Student: The target is a helix-turn-helix transcriptional regulator from the Terrabacteria group.

Target sequence: MTLNLNVEYLREILNTRGWSERQFALKTGLSSSTVSRILNKKRGVGAKTLLAIREALKDIPLEKLFFIN

Starting antibody Fv, numbered sequentially along each chain: VH: QVQLVQSGAEVKETGESLNISCKVSGNSFTDYYLSWVRQMPGNGLEWMGRIYLGNSDTNYRPSFQGHVTISADKSTSTAYLQWRSLKASDTAMYYCARPPPGAGKGNILSRAMVIWGQGTMVTVSS VL: EIVMTQSPLTLPVTPGAPASISCRSSQSLLREDEVEALDWYLQKPGQSPQLLIYLVALQFSGVPDRFSGSGSGTDFTLKISRVEAEDVGVYYCMQNDENVDFGQGTRLEIK

Structure prediction before any mutation:
């Protein structure tokens, strides 16, 4: 299943929290290259990335962050 | 609340046709996938296929392709499972199932089976 | 078609004890830049099935925290940390991609 990140919505959340891309990488434990890939609308999100984002953003419903084709 | 209400139990003979229904109430009809699931007596669940109610695009499990037809009628908010010629092996409980409210096409739960009909028992004798 | 094989087929459990159900797929559900579409359902006696877990490990809304899912590739597990009488029923794993394939079911019984 290809899971796509709602990048525009994620950027709104990061802006609201005052988090840079680097701070987001630190909060999720994702590499900078992974963060850049997902924020530039590269292909789908893998299971490790999904769980990392869920853990960093527990208060955000997953259905607002992700969608499928 | 969203409800899926299925047509009543059927007792049929081999070679007869059958059309069973699943009426959706309490929510918009067209934005959702709807699945049909078979359960033969004493056996497990078997997915038969799904329809996207918005345009009637249908996916079948290959073993059911050509044996059953899944369709929908927007004007009555009703999905159908149809046989042109029943077999004794069609004896089973049949469920329709749908995603939760808000989980339309594109949602991460859009393929989930959360709201279930009560089931339709179909008995086919030789 | 993907064959989903569950183990055990019958699982008698003492109330309060943990339970573990295995599900294996005939081919890997893991693809590059994808998530495994592996779900768990419970069918209680005389009832329609209910969703417990989706995408391997995500609990559906309202499902008790004692239910957890894990696994990757071809090997998946549903765990119940403390079995209660209301947990009796048949548990199904299901691969839920373009096609849908159920496991054969695991009957959980109180002994």
């Amino acid at each position: 299943m290809t899971l796509n990140l709602n990048v525009e919505y994620l950027r709104e959340i990061l802006n609201t929290r005052g988090w840079s891309e680097r701070q987001f990488a630190l909060k999720t434990g994702l590499s900078s290259s992974t963060v850049s890939r997902i924020l530039n609308k590269k292909r789908g999100v893998g299971a490790k990335t999904l769980l990392a984002i869920r853990e960093a953003l527990k208060d955000i419903p997953l259905e607002k962050l992700f969608f499928i084709n | 609340q969203v409800q899926l209400v299925q047509s009543g139990a059927e007792v049929k003979e081999t070679g007869e046709s059958l059309n069973i229904s699943c009426k959706v109430s309490g929510n918009s009809f067209t934005d959702y996938y709807l699945s049909w699931v078979r359960q033969m007596p004493g056996n497990g669940l078997e997915w038969m296929g799904r329809i996207y109610l918005g345009n009637s695009d249908t996916n079948y499990r290959p073993s059911f392709q050509g044996h059953v037809t899944i369709s929908a009628d927007k004007s009555t908010s009703t999905a159908y499972l149809q046989w042109r010629s029943l077999k004794a092996s069609d004896t089973a409980m049949y469920y329709c199932a749908r995603p939760p409210p808000g989980a339309g096409k594109g949602n991460i739960l859009s393929r989930a089976m959360v709201i279930w009909g009560q089931g339709t028992m179909v008995t086919v004798s030789s | 078609e993907i064959v989903m094989t569950q183990s055990p087929l019958t699982l008698p459990v003492t109330p309060g004890a943990p339970a573990s159900i295995s599900c294996r797929s005939s081919q890997s559900l893991l693809r590059e830049d994808e998530v495994e579409a592996l779900d768990w359902y419970l069918q209680k006696p005389g009832q329609s099935p209910q969703l417990l877990i989706y995408l391997v490990a995500l609990q559906f809304s309202g499902v008790p925290d004692r239910f957890s899912g894990s696994g990757s590739g071809t090997d998946f597990t549903l765990k119940i940390s403390r079995v209660e009488a209301e947990d009796v029923g048949v548990y199904y794993c299901m691969q839920n991609d373009e096609n849908v394939d159920f496991g054969q079911g695991t009957r959980l019984e109180i002994k």

All structures and binding effects here are computed predictions, not laboratory measurements.

Can I order histidine in place of VH Asn107 and serine in place of VL Ala37 without worrying about losing binding? The asparagine grazes target Glu63 and Ile68, and the alanine rests against target Met1.

Tutor: Yes, predicted binding holds steady, though neither change is kept. The histidine leans on target Glu63, and the serine still meets Met1, probably because it is nearly as small as alanine.

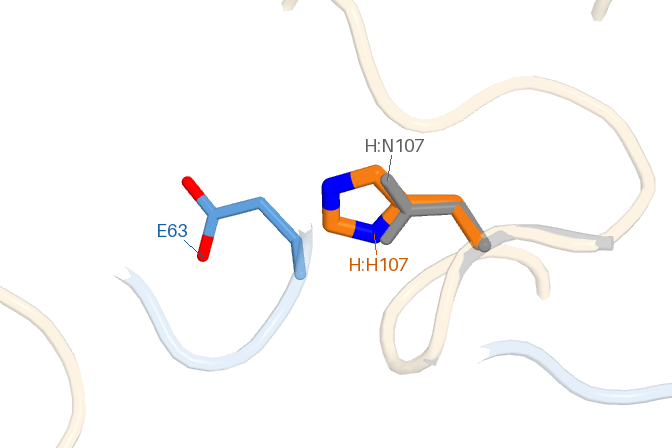
Histidine in place of VH Asn107 beside target Glu63, with the old side chain gray, the new one orange and the target blue. Only one of the repeated predictions is pictured each time, with dashes for its possible hydrogen bonds; only those that persist from model to model count as bonds in the text.

Student: Good or bad for binding: glycine in place of VH Ser110, leucine in place of VL Asp33 and serine in place of VL Val35? VH Ser110 brushes target Ile68, and the aspartate touches target Arg43 and Gly44. The valine shares a backbone hydrogen bond with target Met1 and sits among Met1, Leu3, Gly46, Ala47 and Leu50.

Tutor: Very bad, by prediction, and no reliable pose emerges. Serine may be too small and polar for that largely hydrophobic patch, but the other changes could share the blame.

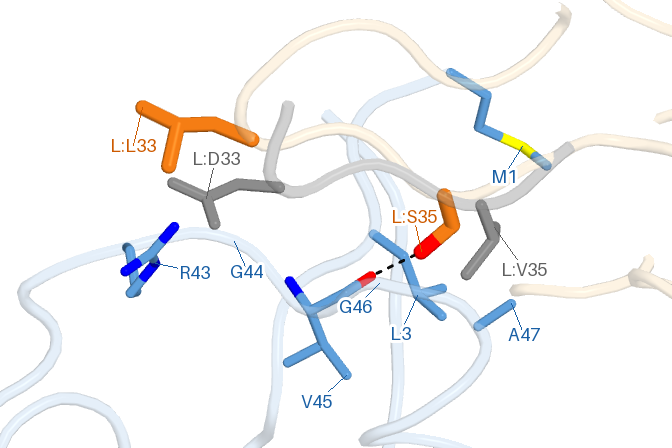
Serine in place of VL Val35 and leucine in place of VL Asp33, near target Met1, Leu3 and Arg43.

Student: Does lysine in place of VH Tyr33, with asparagine in place of VL Leu58, reduce binding? The tyrosine has no stable contact, while the leucine lies against target Arg54 and Leu62.

Tutor: No, modelled binding holds, and the starting design stays. The asparagine keeps both neighbours and hydrogen-bonds to target Arg54, which may offset the loss of hydrophobic surface.

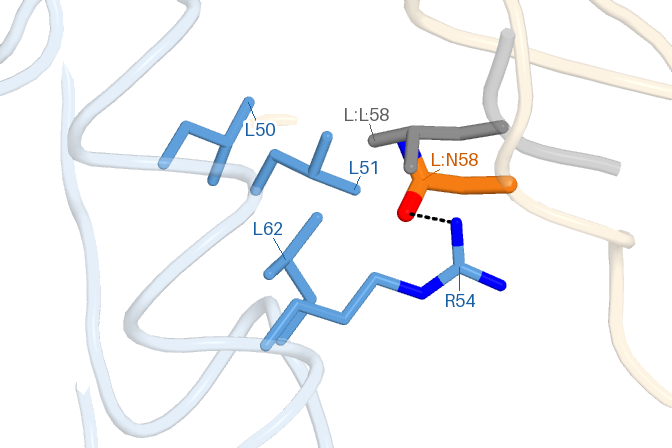
Asparagine in place of VL Leu58, near target Arg54 and Leu62.

Student: Can I safely order glycine in place of VH Asn107 and lysine in place of VL Ala37? The old residues sit by target Glu63 and Ile68, and against target Met1, respectively.

Tutor: No, predicted binding drops sharply, with no dependable pose. A long, charged lysine may not fit where alanine and serine do, or glycine may loosen the VH loop.

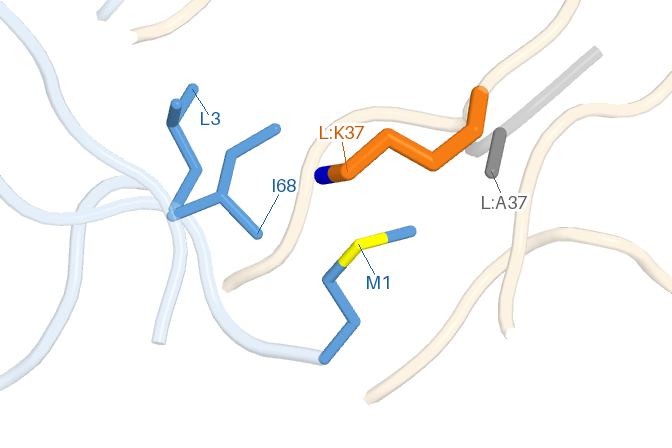
Lysine in place of VL Ala37, near target Met1, Leu3 and Ile68.

Student: Good or bad: valine in place of VH Gly106 and threonine in place of VL Glu36? The glycine's backbone hydrogen-bonds to that of target Ile68, and the glutamate skims target Ala47.

Tutor: Neither, in the model, so both are left behind. The backbone bond survives, plausibly because it needs no particular side chain. The threonine makes no lasting contact, and VL Val35 loses target Ala47.

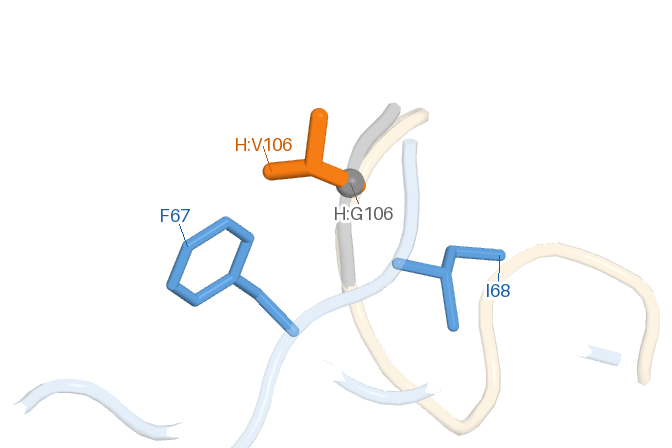
Valine in place of VH Gly106, near target Phe67 and Ile68.

Student: Does isoleucine in place of VL Val35, with serine in place of VL Asn99, reduce binding? The valine occupies the patch around target Leu3, and the asparagine has no regular partner.

Tutor: No, it increases predicted binding, making this the best design so far. Isoleucine keeps valine's contacts, and the serine stays unengaged. VL Ala57 now meets target Leu51, and VL Asp97 hydrogen-bonds to the backbone of target Met1, although VL Glu34 lets go of target Thr2. Either change might subtly reseat the loops.

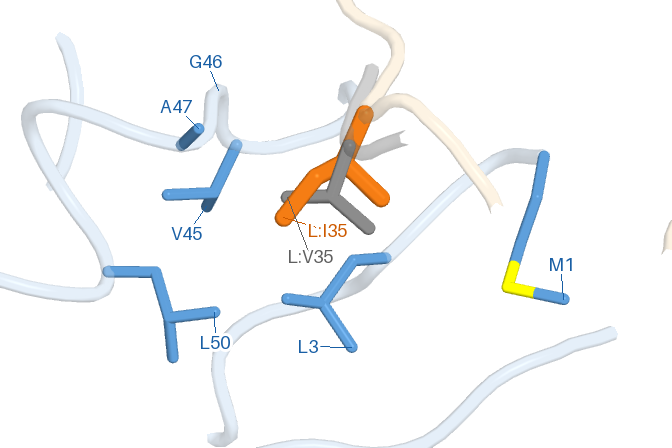
Isoleucine in place of VL Val35, near target Met1, Leu3, Ala47 and Leu50.

Student: Building on that, can I order valine in place of VH Arg111 and glutamine in place of VL Asp33 without losing binding? Here the arginine touches target Met1 and Ile68, and the aspartate forms a salt bridge with target Arg43.

Tutor: No, binding is expected to fall steeply, and the pose is uncertain. Neutral glutamine cannot form that salt bridge and valine lacks arginine's reach, so either could be responsible.

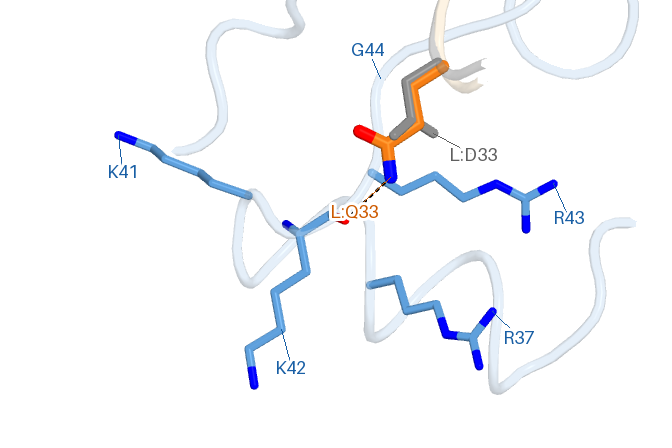
Glutamine in place of VL Asp33, near target Arg43 and Gly44.

Student: Good or bad: tyrosine in place of VL Glu34, phenylalanine in place of VL Ile35 and asparagine in place of VL Leu55? The glutamate and isoleucine both hydrogen-bond to target Met1's backbone, and the leucine just reaches target Met1 and Leu50.

Tutor: Very bad in the prediction, which settles on no convincing arrangement. Two aromatic rings may crowd the start of the target chain.

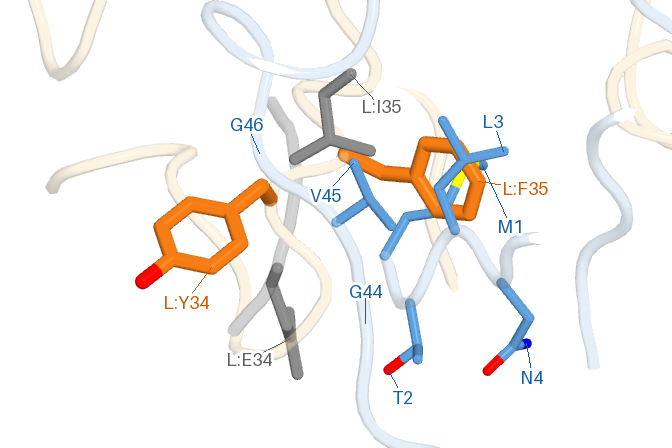
Phenylalanine in place of VL Ile35 and tyrosine in place of VL Glu34, laid onto the earlier pose near target Met1, Thr2 and Leu3.

Student: Does leucine in place of VH Ala112, with tyrosine in place of VL Ala57, reduce binding? Only the VL alanine has a consistent contact, with target Leu51.

Tutor: No, computed binding improves, and both changes carry forward. The tyrosine spans target Ala47 and Leu51, while the leucine finds no steady partner. VH Ile108 gains target Phe67, and VL Ile35 loses target Gly46. The ring may help by covering more of the helix, though its effect is not isolated.

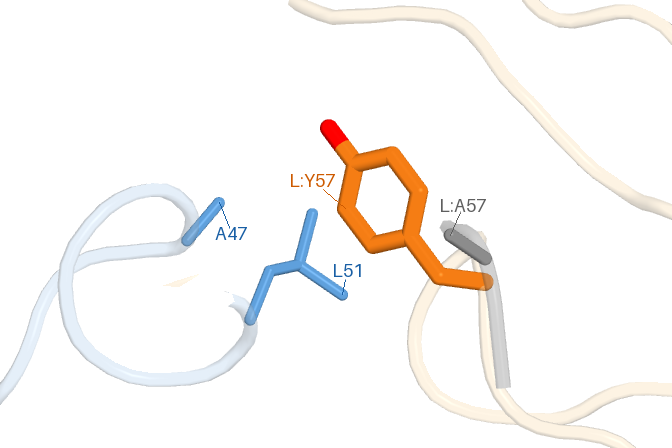
Tyrosine in place of VL Ala57, near target Ala47 and Leu51.

Student: Can I order isoleucine in place of VH Leu34 and serine in place of VL Tyr57 without worry? The leucine has no stable contact, and the tyrosine covers target Ala47 and Leu51.

Tutor: No, predicted binding drops. Serine only grazes target Leu51 and Arg54, and the isoleucine stays unengaged. That fits a useful role for the ring, although the VH change could act indirectly.

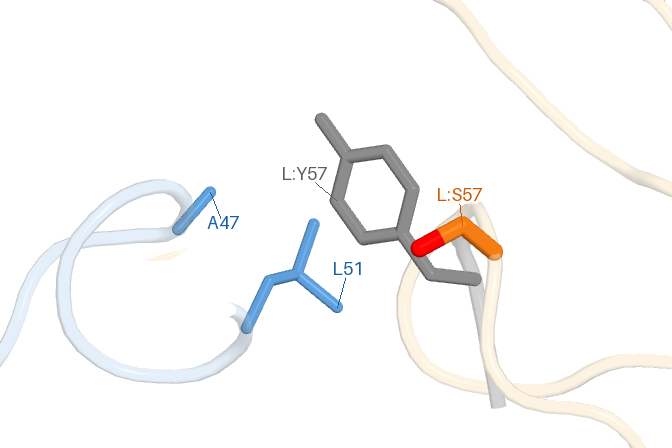
Serine in place of VL Tyr57, near target Ala47 and Leu51.

Student: Good or bad: threonine in place of VH Ser110 and glutamate in place of VL Ile35? The serine brushes target Ile68, and the isoleucine nestles against target Leu3, Ala47 and Leu50.

Tutor: Very bad, as modelled, with no trustworthy pose. Burying a charge among hydrophobic residues is costly and seems the likelier cause, but the threonine cannot be cleared.

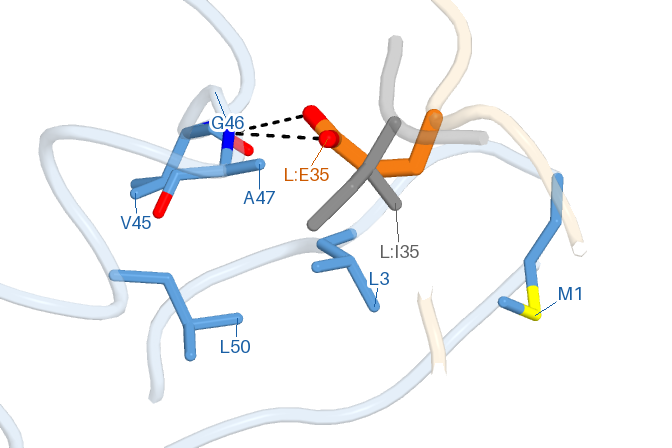
Glutamate in place of VL Ile35, near target Leu3, Ala47 and Leu50.

Student: Is binding reduced by asparagine in place of VH Pro101, serine in place of VH Asn107 and valine in place of VL Ile35? The proline has no steady partner, the old asparagine skims target Glu63 and Ile68, and the isoleucine fills that same hydrophobic patch.

Tutor: No, predicted binding rises, and this becomes the best design so far. The valine keeps the backbone bond and touches target Met1, Leu3 and Gly46. VH Leu109 gains target Glu63, and VL Glu34 regains its hydrogen bond to target Thr2. Meanwhile VH Arg111 eases off target Ile68, and VL Tyr57 off target Ala47. The new VH residues add no contacts, so any benefit from them may come through loop shape.

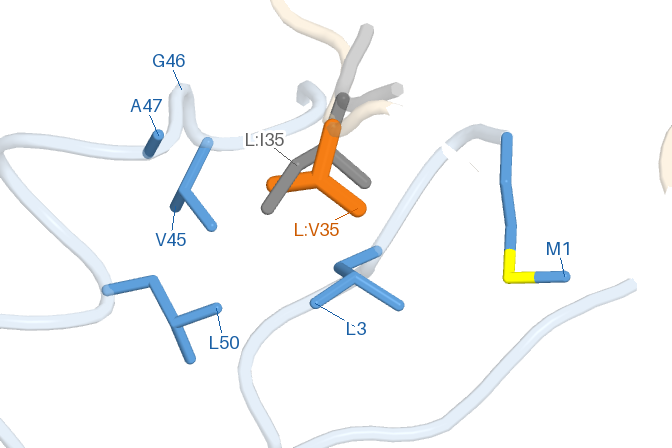
Valine in place of VL Ile35, near target Met1, Leu3 and Gly46.

Student: Can I safely order methionine in place of VH Ser107 and threonine in place of both VL Asp33 and VL Glu34? The serine grazes target Glu63 and Ile68, the aspartate pairs with target Arg43, and the glutamate hydrogen-bonds to target Met1 and Thr2.

Tutor: No, a large loss is predicted. The methionine meets target Glu63, VL Thr33 touches target Met1, and VL Thr34 bonds to the target backbone at Met1, Leu3 and Val45. These contacts apparently cannot replace what the acidic pair supplies, including the salt bridge.

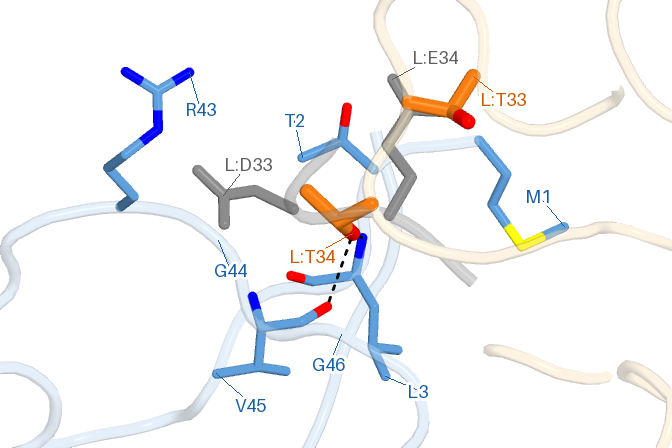
Threonine in place of VL Asp33 and VL Glu34, near target Met1, Thr2, Arg43 and Val45.

Student: Good or bad: phenylalanine in place of VH Arg111 and tyrosine in place of VL Asp33? The arginine now only skims target Met1, Ile68 and Asn69, while the aspartate holds target Arg43 and touches Gly44.

Tutor: Bad, by prediction. The phenylalanine rests on target Ile68, and the tyrosine hydrogen-bonds to target Arg43 and, backbone to backbone, to Val45. A neutral hydrogen bond may be a poor substitute for paired charges, though the arginine's loss could also matter.

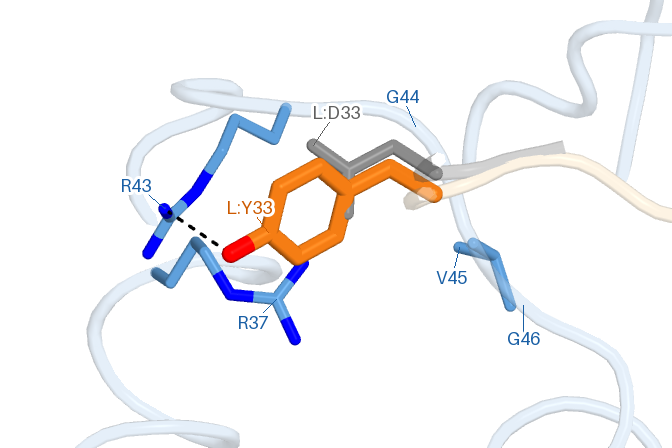
Tyrosine in place of VL Asp33, near target Arg43, Gly44 and Val45.

Student: Does arginine in place of VH Gly104, with serine in place of VL Tyr57, reduce binding? The glycine has no lasting contact, and the tyrosine lies on target Leu51.

Tutor: No, computed binding holds, though neither change is kept. The arginine finds no steady partner, and serine again grazes target Leu51 and Arg54. The ring may matter less now that it has left target Ala47, or the accompanying VH changes may explain the difference.

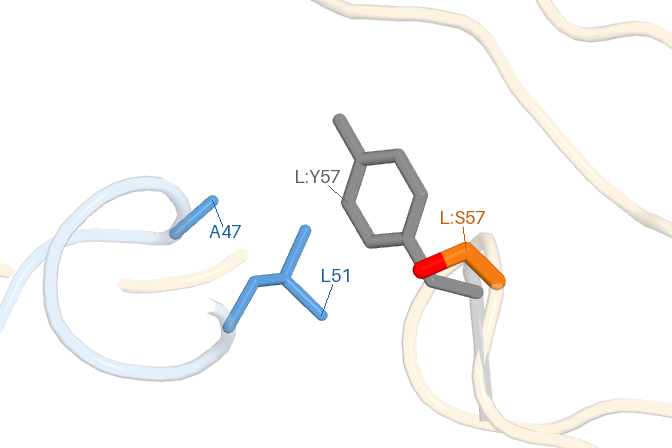
Serine in place of VL Tyr57, beside target Ala47 and Leu51.

Student: Can I order proline in place of VL Glu34 and phenylalanine in place of VL Leu58 without losing binding? The glutamate bonds to target Met1 and Thr2, and the leucine contacts target Arg54 and Leu62.

Tutor: No, predicted binding falls a long way, and the pose shifts. Proline loses those hydrogen bonds and touches target Gly46, while phenylalanine adds target Leu50 and Leu51. A stiffened loop or the bulkier ring could displace the binder.

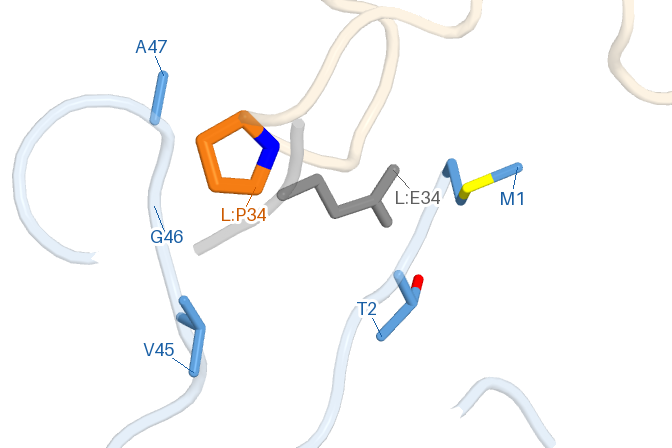
Proline in place of VL Glu34, near target Met1, Thr2 and Gly46.

Student: Good or bad: valine in place of VH Ile108 and glutamine in place of VL Val35? The isoleucine sits among target Leu3, Leu62, Glu63, Phe66 and Phe67, and VL Val35 against target Met1, Leu3 and Gly46.

Tutor: Very bad in the model, and the contacts hardly explain it. VH Val108 keeps the same neighbours, and the glutamine retains the backbone bond while touching target Leu3, Ala47 and Leu50. A buried polar amide, or looser packing by the shorter valine, might be the cost.

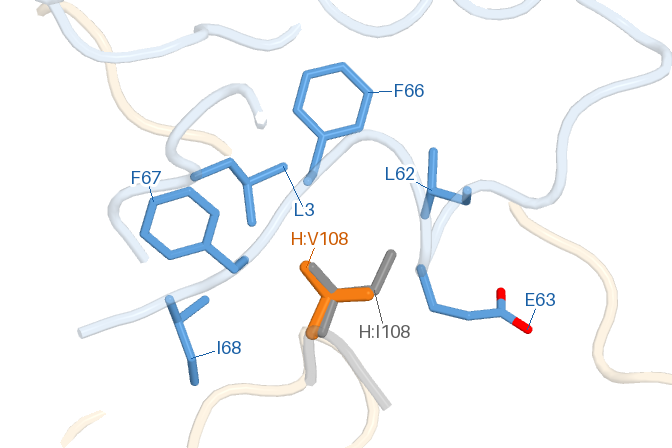
Valine in place of VH Ile108, near target Leu3, Leu62, Phe66 and Phe67.

Student: Does lysine in place of VH Ser107, with serine in place of VL Asp33, reduce binding? The old serine lightly touches target Glu63 and Ile68, and the aspartate bridges to target Arg43.

Tutor: Yes, it greatly reduces predicted binding. The lysine lies against target Glu63, and the new serine keeps only target Gly44. VH Ile108 also loses target Phe67, and VH Leu109 loses target Glu63, so disturbed packing may compound the missing salt bridge.

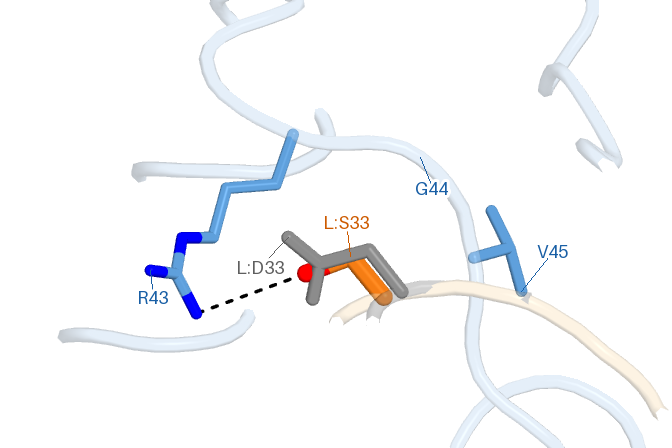
Serine in place of VL Asp33, near target Arg43 and Gly44.

Student: Which design comes out best overall?

Tutor: The one with VH Asn101, Ser107 and Leu112, and VL Tyr57 and Ser99. It is predicted to bind far better than the start, with a confidently modelled interface.

Its sequence: VH: QVQLVQSGAEVKETGESLNISCKVSGNSFTDYYLSWVRQMPGNGLEWMGRIYLGNSDTNYRPSFQGHVTISADKSTSTAYLQWRSLKASDTAMYYCARPPNGAGKGSILSRLMVIWGQGTMVTVSS VL: EIVMTQSPLTLPVTPGAPASISCRSSQSLLREDEVEALDWYLQKPGQSPQLLIYLVYLQFSGVPDRFSGSGSGTDFTLKISRVEAEDVGVYYCMQNDESVDFGQGTRLEIK

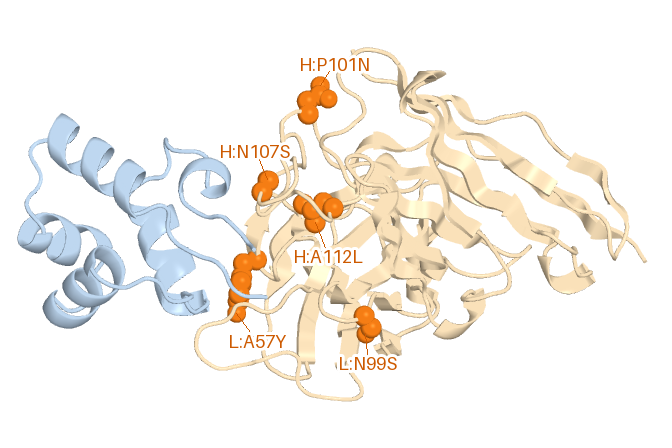
The whole final complex, with the target pale blue, the binder pale orange and side chains that differ from the start as orange spheres.

Student: What does this target want from a binder?

Tutor: The predictions favor a branched hydrophobic residue, valine or isoleucine, at VL 35 against target Leu3, and retaining VH Ile108 against target Leu62, Phe66 and Phe67. They also favor VL Asp33 opposite target Arg43, and VL Glu34 bonding to target Met1 and Thr2. Further hydrogen bonds to the target's backbone run from VL Val35 and VL Asp97 to Met1, and from VH Gly106 to Ile68.

Around that core, a small residue suits VL 37, tyrosine at VL 57 may help cover target Leu51, and VL 58 accepts leucine or asparagine. The predictions discourage polar, charged or aromatic side chains at VL 35, lysine at VL 37, and giving up either acid at VL 33 and 34. Since every variant combines changes, each of these preferences remains an inference.